Engineer: Which surface of the target does this binder cover?

Analyst: A face built almost entirely from helices, with a greasy groove flanked by acidic side chains and a few arginines. The target is an Hpt domain protein from Rhodobacterales; such domains pass phosphoryl groups along bacterial signalling chains. Nothing here comes from a binding experiment: every structure and every outcome is computed.

Engineer: The binder is a nanobody, and both chains are numbered sequentially from their first residue.
Target: MIDWDRVQELRDEIGVEDFDEVVELFLDEVEEAIARLRAAPELSTLEADLHFLKGSALNLGFETFSQLCQAGEAASAAGKAATVDLSAILNAFADSKVAFEQKLAAA
Starting binder: QVQLQESGGGLVQAGGSLRLSCAKSGRPYPMQRYGWFRQAPGKEREFVAAIAWLSGKTNYADSVKGRFTILRDKGMNTAYLQMNSLEPEDTAVYYCAADPNLYPSEDEFYFWGQGTQVTVSS

Analyst: In the starting model, the binder's CDR1 sits near the target's E29, D49 and F52, with R27 salt-bridged to E42 and D49. L54 in CDR2 packs against F26. CDR3 does the most, running past H51, G55 and N59, with Y110 and F111 against A48. This starting design is the first incumbent.

Engineer: The first variant is D99T + F111Y, both in CDR3. D99 hydrogen-bonds to the target's H51 and packs against it, while F111 packs on A48. Is binding lower or higher after these substitutions?

Analyst: Lower, and the predicted drop is large. The incumbent stays. The model finds no placement it trusts, so there are no new contacts to read. Threonine has no negative charge to set beside H51, which may matter, but the two substitutions can't be separated.

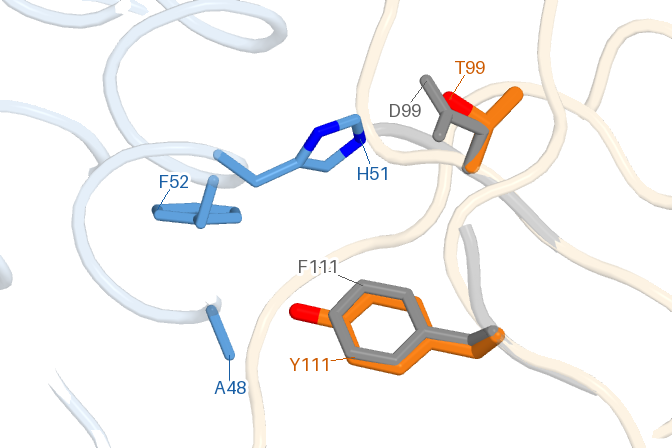
Close-up of D99T and F111Y laid onto the earlier design's pose, with target residues A48, H51 and F52; old side chains are gray, new ones orange and the target's blue. Throughout, dashed lines are the polar contacts of just the one model drawn; the text follows the consensus of the predictions, so the two can differ.

Engineer: Next, Y103H + Y110F in CDR3. Y103 packs on the target's R6 and hydrogen-bonds to E13. Y110 hydrogen-bonds to E47 and packs on E47, A48 and H51. If both were made, would binding suffer?

Analyst: No, binding is predicted to improve, and this variant becomes the incumbent. H103 keeps the hydrogen bond to E13 and now packs there too. F110 keeps all of its packing but gives up the bond to E47, and S55 loses one to E13. With fewer hydrogen bonds overall, the contacts don't explain the gain; perhaps the ring at 110 matters more than its hydroxyl.

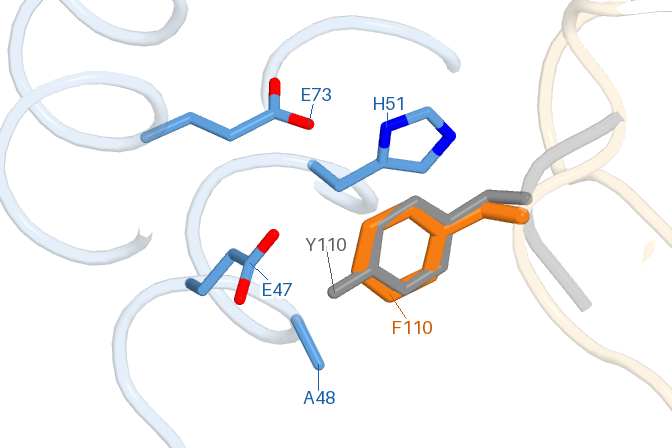
Close-up of Y110F beside target residues E47, A48, H51 and E73.

Engineer: Now three in CDR1: P28I + P30N + Q32L. P28 packs on the target's R36, P30 on E29 and F52, and Q32 on F26. Would they hurt how this binder sticks to the target?

Analyst: Yes, they're predicted to hurt badly, so the incumbent stays. I28 only grazes E29 and R36. N30 gains hydrogen bonds to E29, one through its backbone, but no longer packs on F52. L32 still packs on F26. Elsewhere, R27 loses its salt bridge with D49, and F111 its packing on A48. The losses are spread out, and the contacts don't show which substitution is to blame.

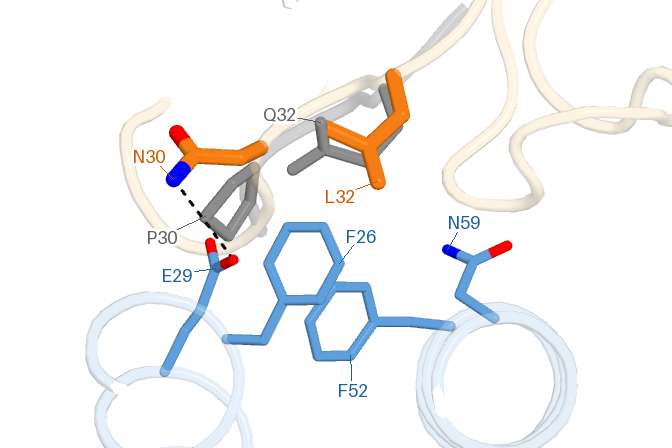
Close-up of P30N and Q32L with target residues F26, E29, F52 and N59.

Engineer: Y29I + N101H, then. Y29 in CDR1 hydrogen-bonds to the target's D49 and packs on D49 and F52. N101 in CDR3 makes only light contact with G55, L58 and N59. Is binding lower or higher?

Analyst: Lower, by prediction, though not a collapse. The incumbent is unchanged. I29 still packs on F52 but loses D49, probably because an aliphatic side chain has nothing polar to offer an acid. H101 does gain packing on L58. Meanwhile R27 ends up near R36, a like-charge pairing, P28 leaves R36, and P100 leaves G55.

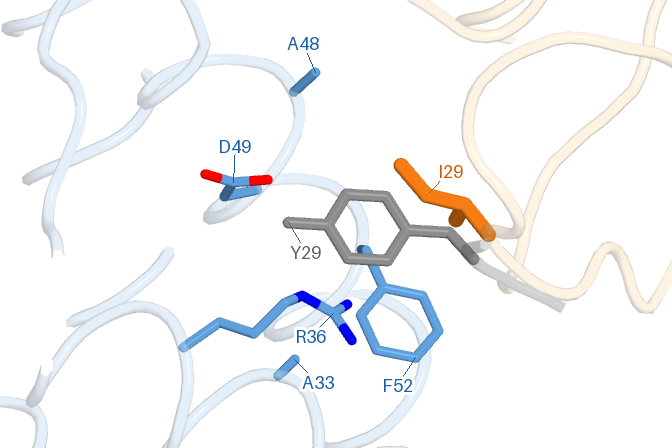
Close-up of Y29I with target residues A33, R36, A48, D49 and F52.

Engineer: What about F110H + F111L? F110 packs on the target's E47, A48 and H51, and F111 on A48. If they were made, would binding suffer?

Analyst: Yes, binding is expected to suffer severely, and the incumbent holds. The model can't place this variant with any confidence. Histidine is a smaller, more polar ring than phenylalanine, and leucine isn't aromatic at all, so lost aromatic packing is a reasonable guess for the pair.

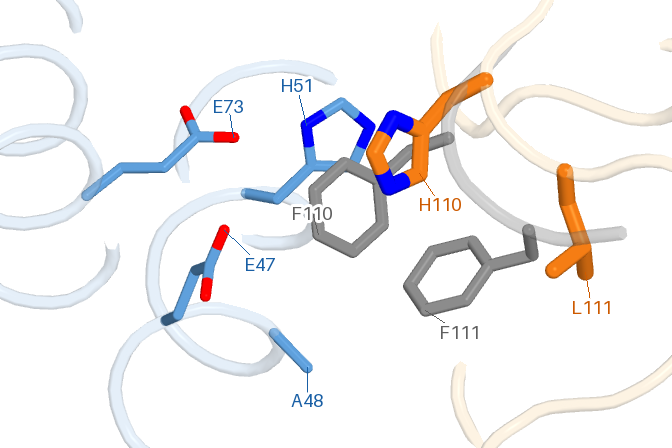
Close-up of F110H and F111L with target residues E47, A48, H51 and E73.

Engineer: Y29Q + D99P + L102V is next. Y29 has its D49 and F52 contacts, and D99 its hydrogen bond and packing with H51. L102 packs on the target's N59 and hydrogen-bonds to it through its own backbone. Would this hurt how the binder sticks?

Analyst: Yes, by a wide margin in the predictions. The incumbent stays, and once more the modelled complex has no reliable pose. Proline, like threonine before it, brings no charge to H51. That is a plausible factor, but three changes at once leave the blame shared.

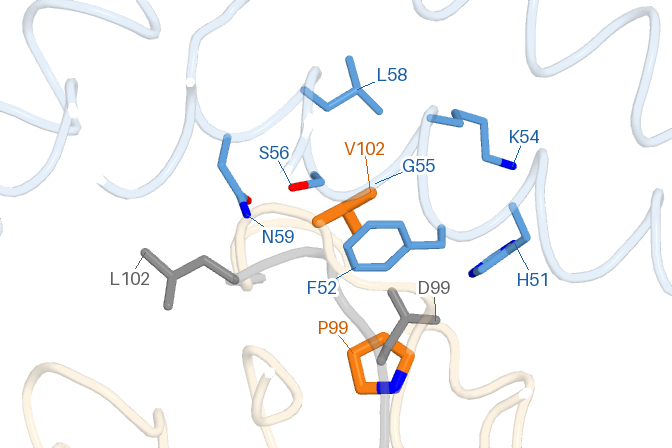
Close-up of D99P and L102V laid onto the earlier design's pose, with target residues H51, F52, K54, G55, S56, L58 and N59.

Engineer: Then Y29L + P100T. Y29 is as before, touching D49 and F52. P100 packs on the target's H51, F52 and G55, and its backbone hydrogen-bonds to N59. Is binding lower or higher?

Analyst: Much lower, as predicted, with no dependable placement to inspect. The incumbent remains. Leucine, like isoleucine, can't hydrogen-bond to D49, which may contribute. P100T could equally be the cause.

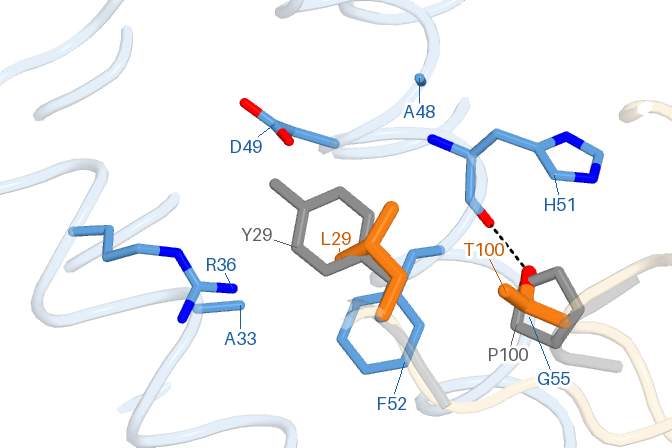
Close-up of Y29L and P100T with target residues A33, R36, A48, D49, H51, F52 and G55.

Engineer: A milder-looking pair: R27K + L102I. R27 salt-bridges to the target's E42 and D49, and L102 has its packing and backbone bond at N59. If they were made, would binding suffer?

Analyst: No, it's predicted to hold steady, so the substitutions aren't carried forward. K27 keeps both salt bridges and adds a hydrogen bond to T45. I102 keeps N59 and reaches F26. N101 now packs on G55, while D99 loses its packing on H51 and P100 its packing on G55. Charge is kept at 27 and greasiness at 102, which probably explains the tie.

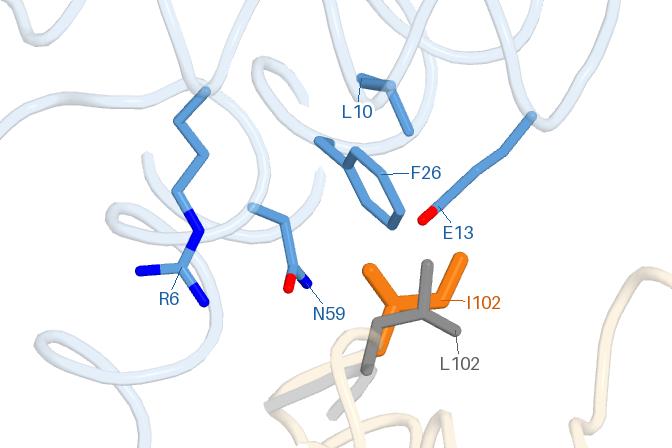
Close-up of L102I with target residues R6, L10, E13, F26 and N59.

Engineer: P28K + M31L + P100V. P28 packs on the target's R36, M31 only brushes F52, and P100 packs on H51, F52 and G55 with its backbone bonded to N59. Would these hurt how the binder sticks?

Analyst: Yes, very much so by prediction, and the incumbent stays. No trustworthy pose comes out. K28 would bring a positive charge toward R36, which is also positive, so repulsion is one possible reason among three changes.

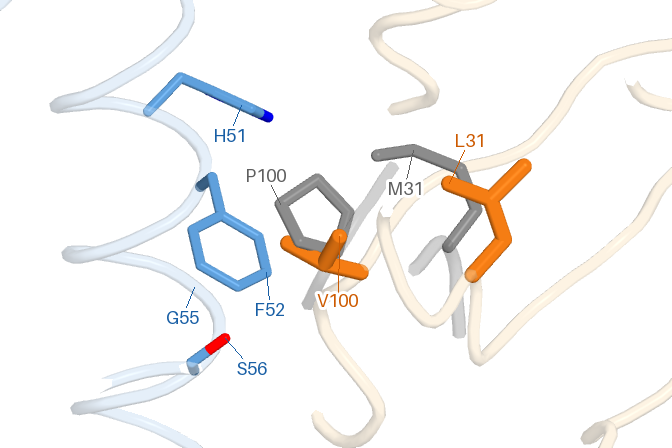
Close-up of M31L and P100V with target residues H51, F52, G55 and S56.

Engineer: L54F + E108L, one in CDR2 and one in CDR3. L54 packs on the target's F26, and E108 just touches H51. Is binding lower or higher?

Analyst: Far lower in the predictions, again without a believable placement. The incumbent stands. Phenylalanine is bulkier than leucine and may not fit beside F26, though E108L could be responsible instead.

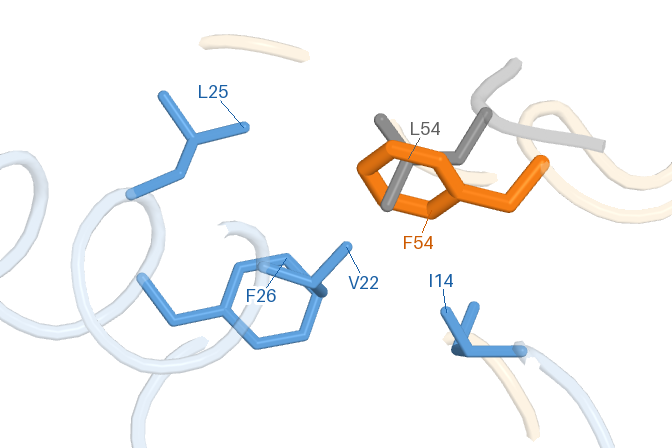
Close-up of L54F with target residues I14, V22, L25 and F26.

Engineer: P100V + N101L, side by side. P100 has its H51, F52 and G55 packing and its backbone bond to N59. N101 lightly touches G55, L58 and N59. If both were made, would binding suffer?

Analyst: Yes, heavily, according to the model, and the incumbent is kept. There's no pose worth reading. Valine lacks proline's rigid ring, so the loop may hold its shape less well, but N101L is tangled up in the result.

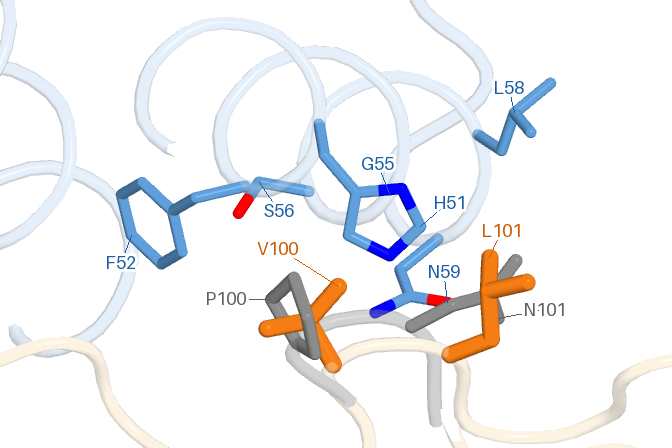
Close-up of P100V and N101L with target residues H51, F52, G55, S56, L58 and N59.

Engineer: P100A + L102I, then, with the same starting contacts at 100, and L102 on N59. Would it hurt how the binder sticks?

Analyst: Yes, it's predicted to be worse, though the pose survives. The incumbent stays. A100 keeps F52, G55 and the backbone bond to N59, and adds S56, but loses H51. I102 reaches F26 as well as N59. M31 gains F52 and N101 gains G55, while D99 loses its packing on H51. Since L102I sat in the earlier tie, suspicion leans toward the smaller side chain at 100.

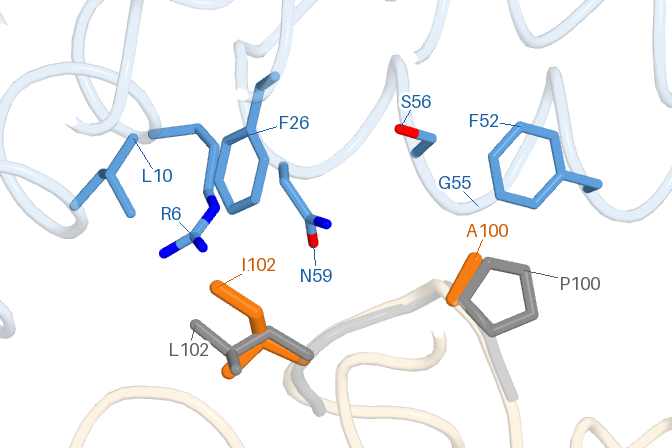
Close-up of P100A and L102I with target residues R6, L10, F26, F52, G55, S56 and N59.

Engineer: Now P100A + F110Y. P100 is as described, and F110 packs on the target's E47, A48 and H51. Is binding lower or higher?

Analyst: Lower, by prediction, so the incumbent remains. Y110 keeps the packing and regains the hydrogen bond to E47. A100 again trades H51 for S56, with M31 gaining F52 and N101 gaining G55. The extra hydrogen bond evidently doesn't offset the rest, perhaps because alanine fills less space than proline.

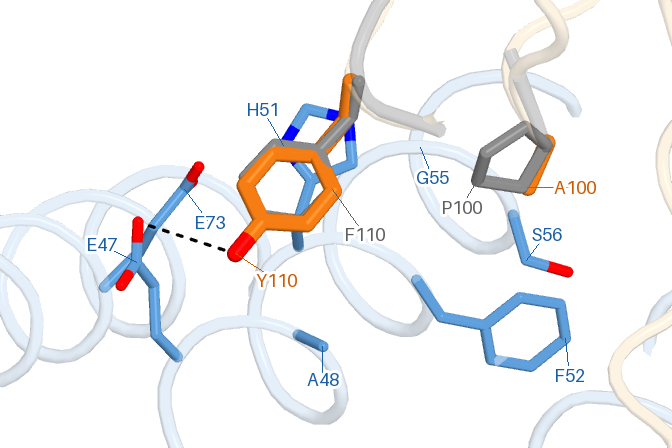
Close-up of P100A and F110Y with target residues E47, A48, H51, F52, G55, S56 and E73.

Engineer: N101G + H103Y. N101 makes those light contacts with G55, L58 and N59, and H103 hydrogen-bonds to the target's E13 and packs on it. If they were made, would binding suffer?

Analyst: Yes, the predicted loss is large, and the incumbent stays. G101 barely meets G55 and N59. Y103 packs on R6 and keeps its bond to E13. P100 loses G55. Glycine has no side chain and loosens a loop, which may be part of it, but H103Y came along too.

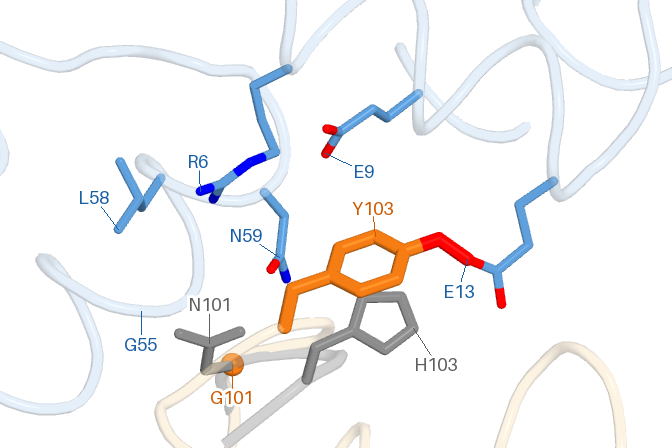
Close-up of N101G and H103Y with target residues R6, E9, E13, G55, L58 and N59.

Engineer: H103F + F111Y. H103 has its hydrogen bond and packing at E13, and F111 packs on the target's A48. Would this hurt how the binder sticks?

Analyst: Yes, it's predicted to do worse, so the incumbent holds. F103 packs on R6, E9 and E13 but can't hydrogen-bond through its ring, a likely cost next to an acid. Y111 hardly meets A48. L54 gains L25, S55 regains a hydrogen bond to E13 and K57 packs there, while P28 loses R36 and P100 loses G55.

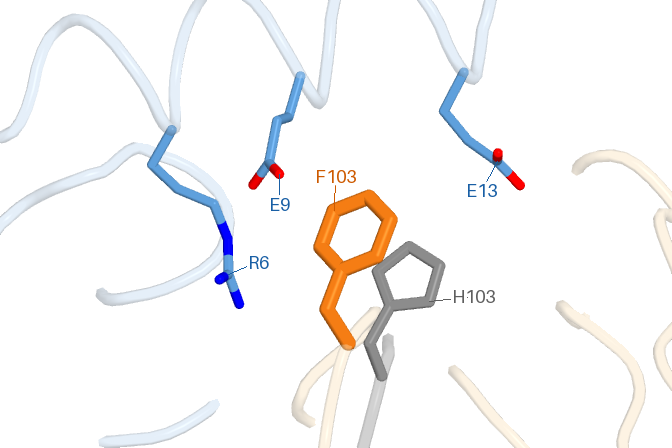
Close-up of H103F with target residues R6, E9 and E13.

Engineer: N101F + L102M. N101 has only its light contacts with G55, L58 and N59, and L102 packs on N59 with a backbone hydrogen bond there. Is binding lower or higher?

Analyst: Higher, by prediction, and this variant is the new incumbent. F101 packs firmly on G55 and L58. M102 keeps N59, including the backbone bond, and adds L10 and F26. Both put more greasy surface against greasy target residues, which probably helps, though their shares can't be divided.

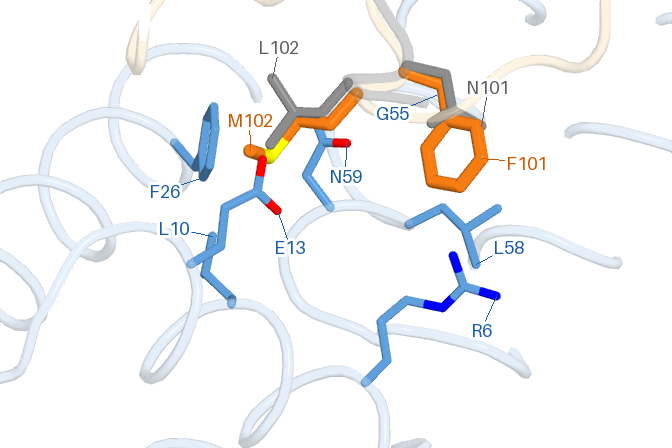
Close-up of N101F and L102M with target residues R6, L10, E13, F26, G55, L58 and N59.

Engineer: R27S + P30R + P104I. R27 salt-bridges to the target's E42 and D49 and hydrogen-bonds to T45. P30 packs on E29 and F52, and P104 has no steady contact. If all three were made, would binding suffer?

Analyst: No, binding is predicted to improve, and the variant becomes the incumbent. S27 holds nothing steadily, and neither does I104. R30 packs on E29, salt-bridges to it and adds a backbone hydrogen bond, though it leaves F52. Q1 now packs on T45, and H103 gains a hydrogen bond to R6. The opposite charges of R30 and E29 likely help, but the gain belongs to the trio.

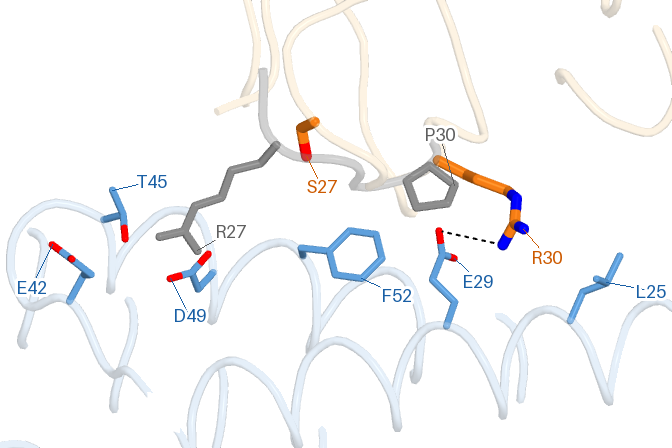
Close-up of R27S and P30R with target residues L25, E29, E42, T45, D49 and F52.

Engineer: H103A + F111S. H103 hydrogen-bonds to the target's R6 and E13, and F111 packs on A48. Would it hurt how the binder sticks?

Analyst: Yes, it's predicted to be worse, and the incumbent stays. A103 merely brushes R6, and S111 has no steady contact. S55 regains its hydrogen bond and packing at E13 and F101 adds N59, but Q1 loses T45. Two small side chains probably leave too little contact.

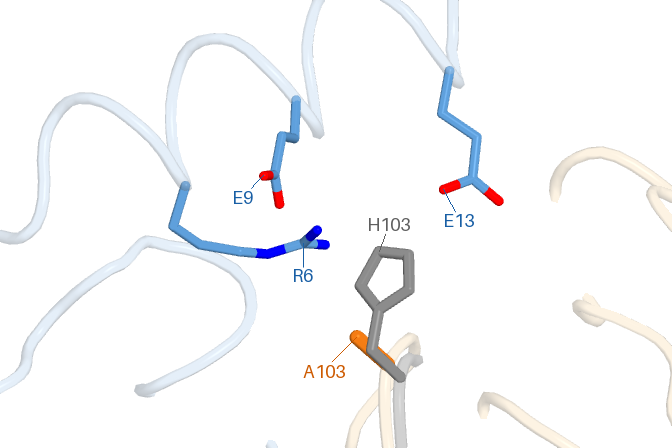
Close-up of H103A with target residues R6, E9 and E13.

Engineer: So which design ends up best?

Analyst: The R27S + P30R + P104I variant, which also carries Y103H, Y110F, N101F and L102M. It's predicted to bind far better than the starting design, with a confidently modelled interface. Whether it binds in reality is unknown.
Best design: QVQLQESGGGLVQAGGSLRLSCAKSGSPYRMQRYGWFRQAPGKEREFVAAIAWLSGKTNYADSVKGRFTILRDKGMNTAYLQMNSLEPEDTAVYYCAADPFMHISEDEFFFWGQGTQVTVSS

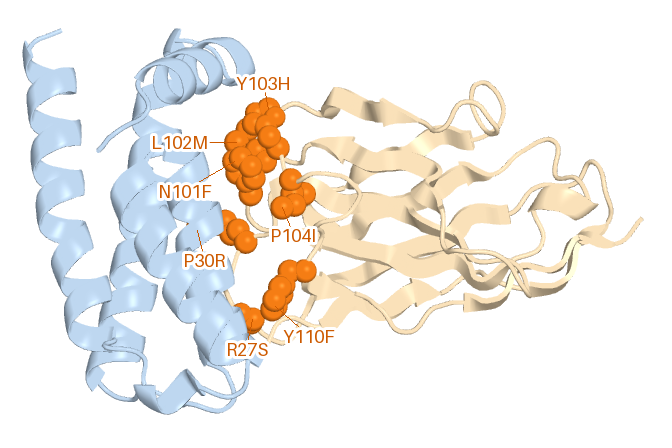
The whole final complex, with the target pale blue, the binder pale orange and the side chains that differ from the start shown as orange spheres.

Engineer: What does this target want from a binder?

Analyst: The predictions favor a CDR3 that lies along H51, G55 and N59. They favor an acid at 99 facing H51 and proline at 100: every replacement tried at either position came out worse, though always in company. At 110 and 111 they favor phenylalanine near A48. Histidine at 110 and leucine, serine or tyrosine at 111 all appear in losing variants, and a hydroxyl at 110 shows no clear benefit.

Engineer: And the rest of the interface?

Analyst: Position 101 seems to want a large aromatic against G55 and L58, since glycine, histidine and leucine there all sat in weaker variants. Position 102 accepts greasy side chains that reach F26, with methionine in the best design and isoleucine about neutral. Histidine suits 103, near E13 and R6; phenylalanine, alanine and a return to tyrosine all coincided with losses. In CDR1, keep Y29 for D49 and F52, and consider a positive charge at 30 for E29. The charge at 27 looks dispensable once R30 is present. In CDR2, L54 is the safer choice beside F26. Avoid placing positive charge near R36, shrinking 100, or trading aromatic packing for an extra hydrogen bond. Most of these substitutions were tested together, so each lesson is a lead to test singly.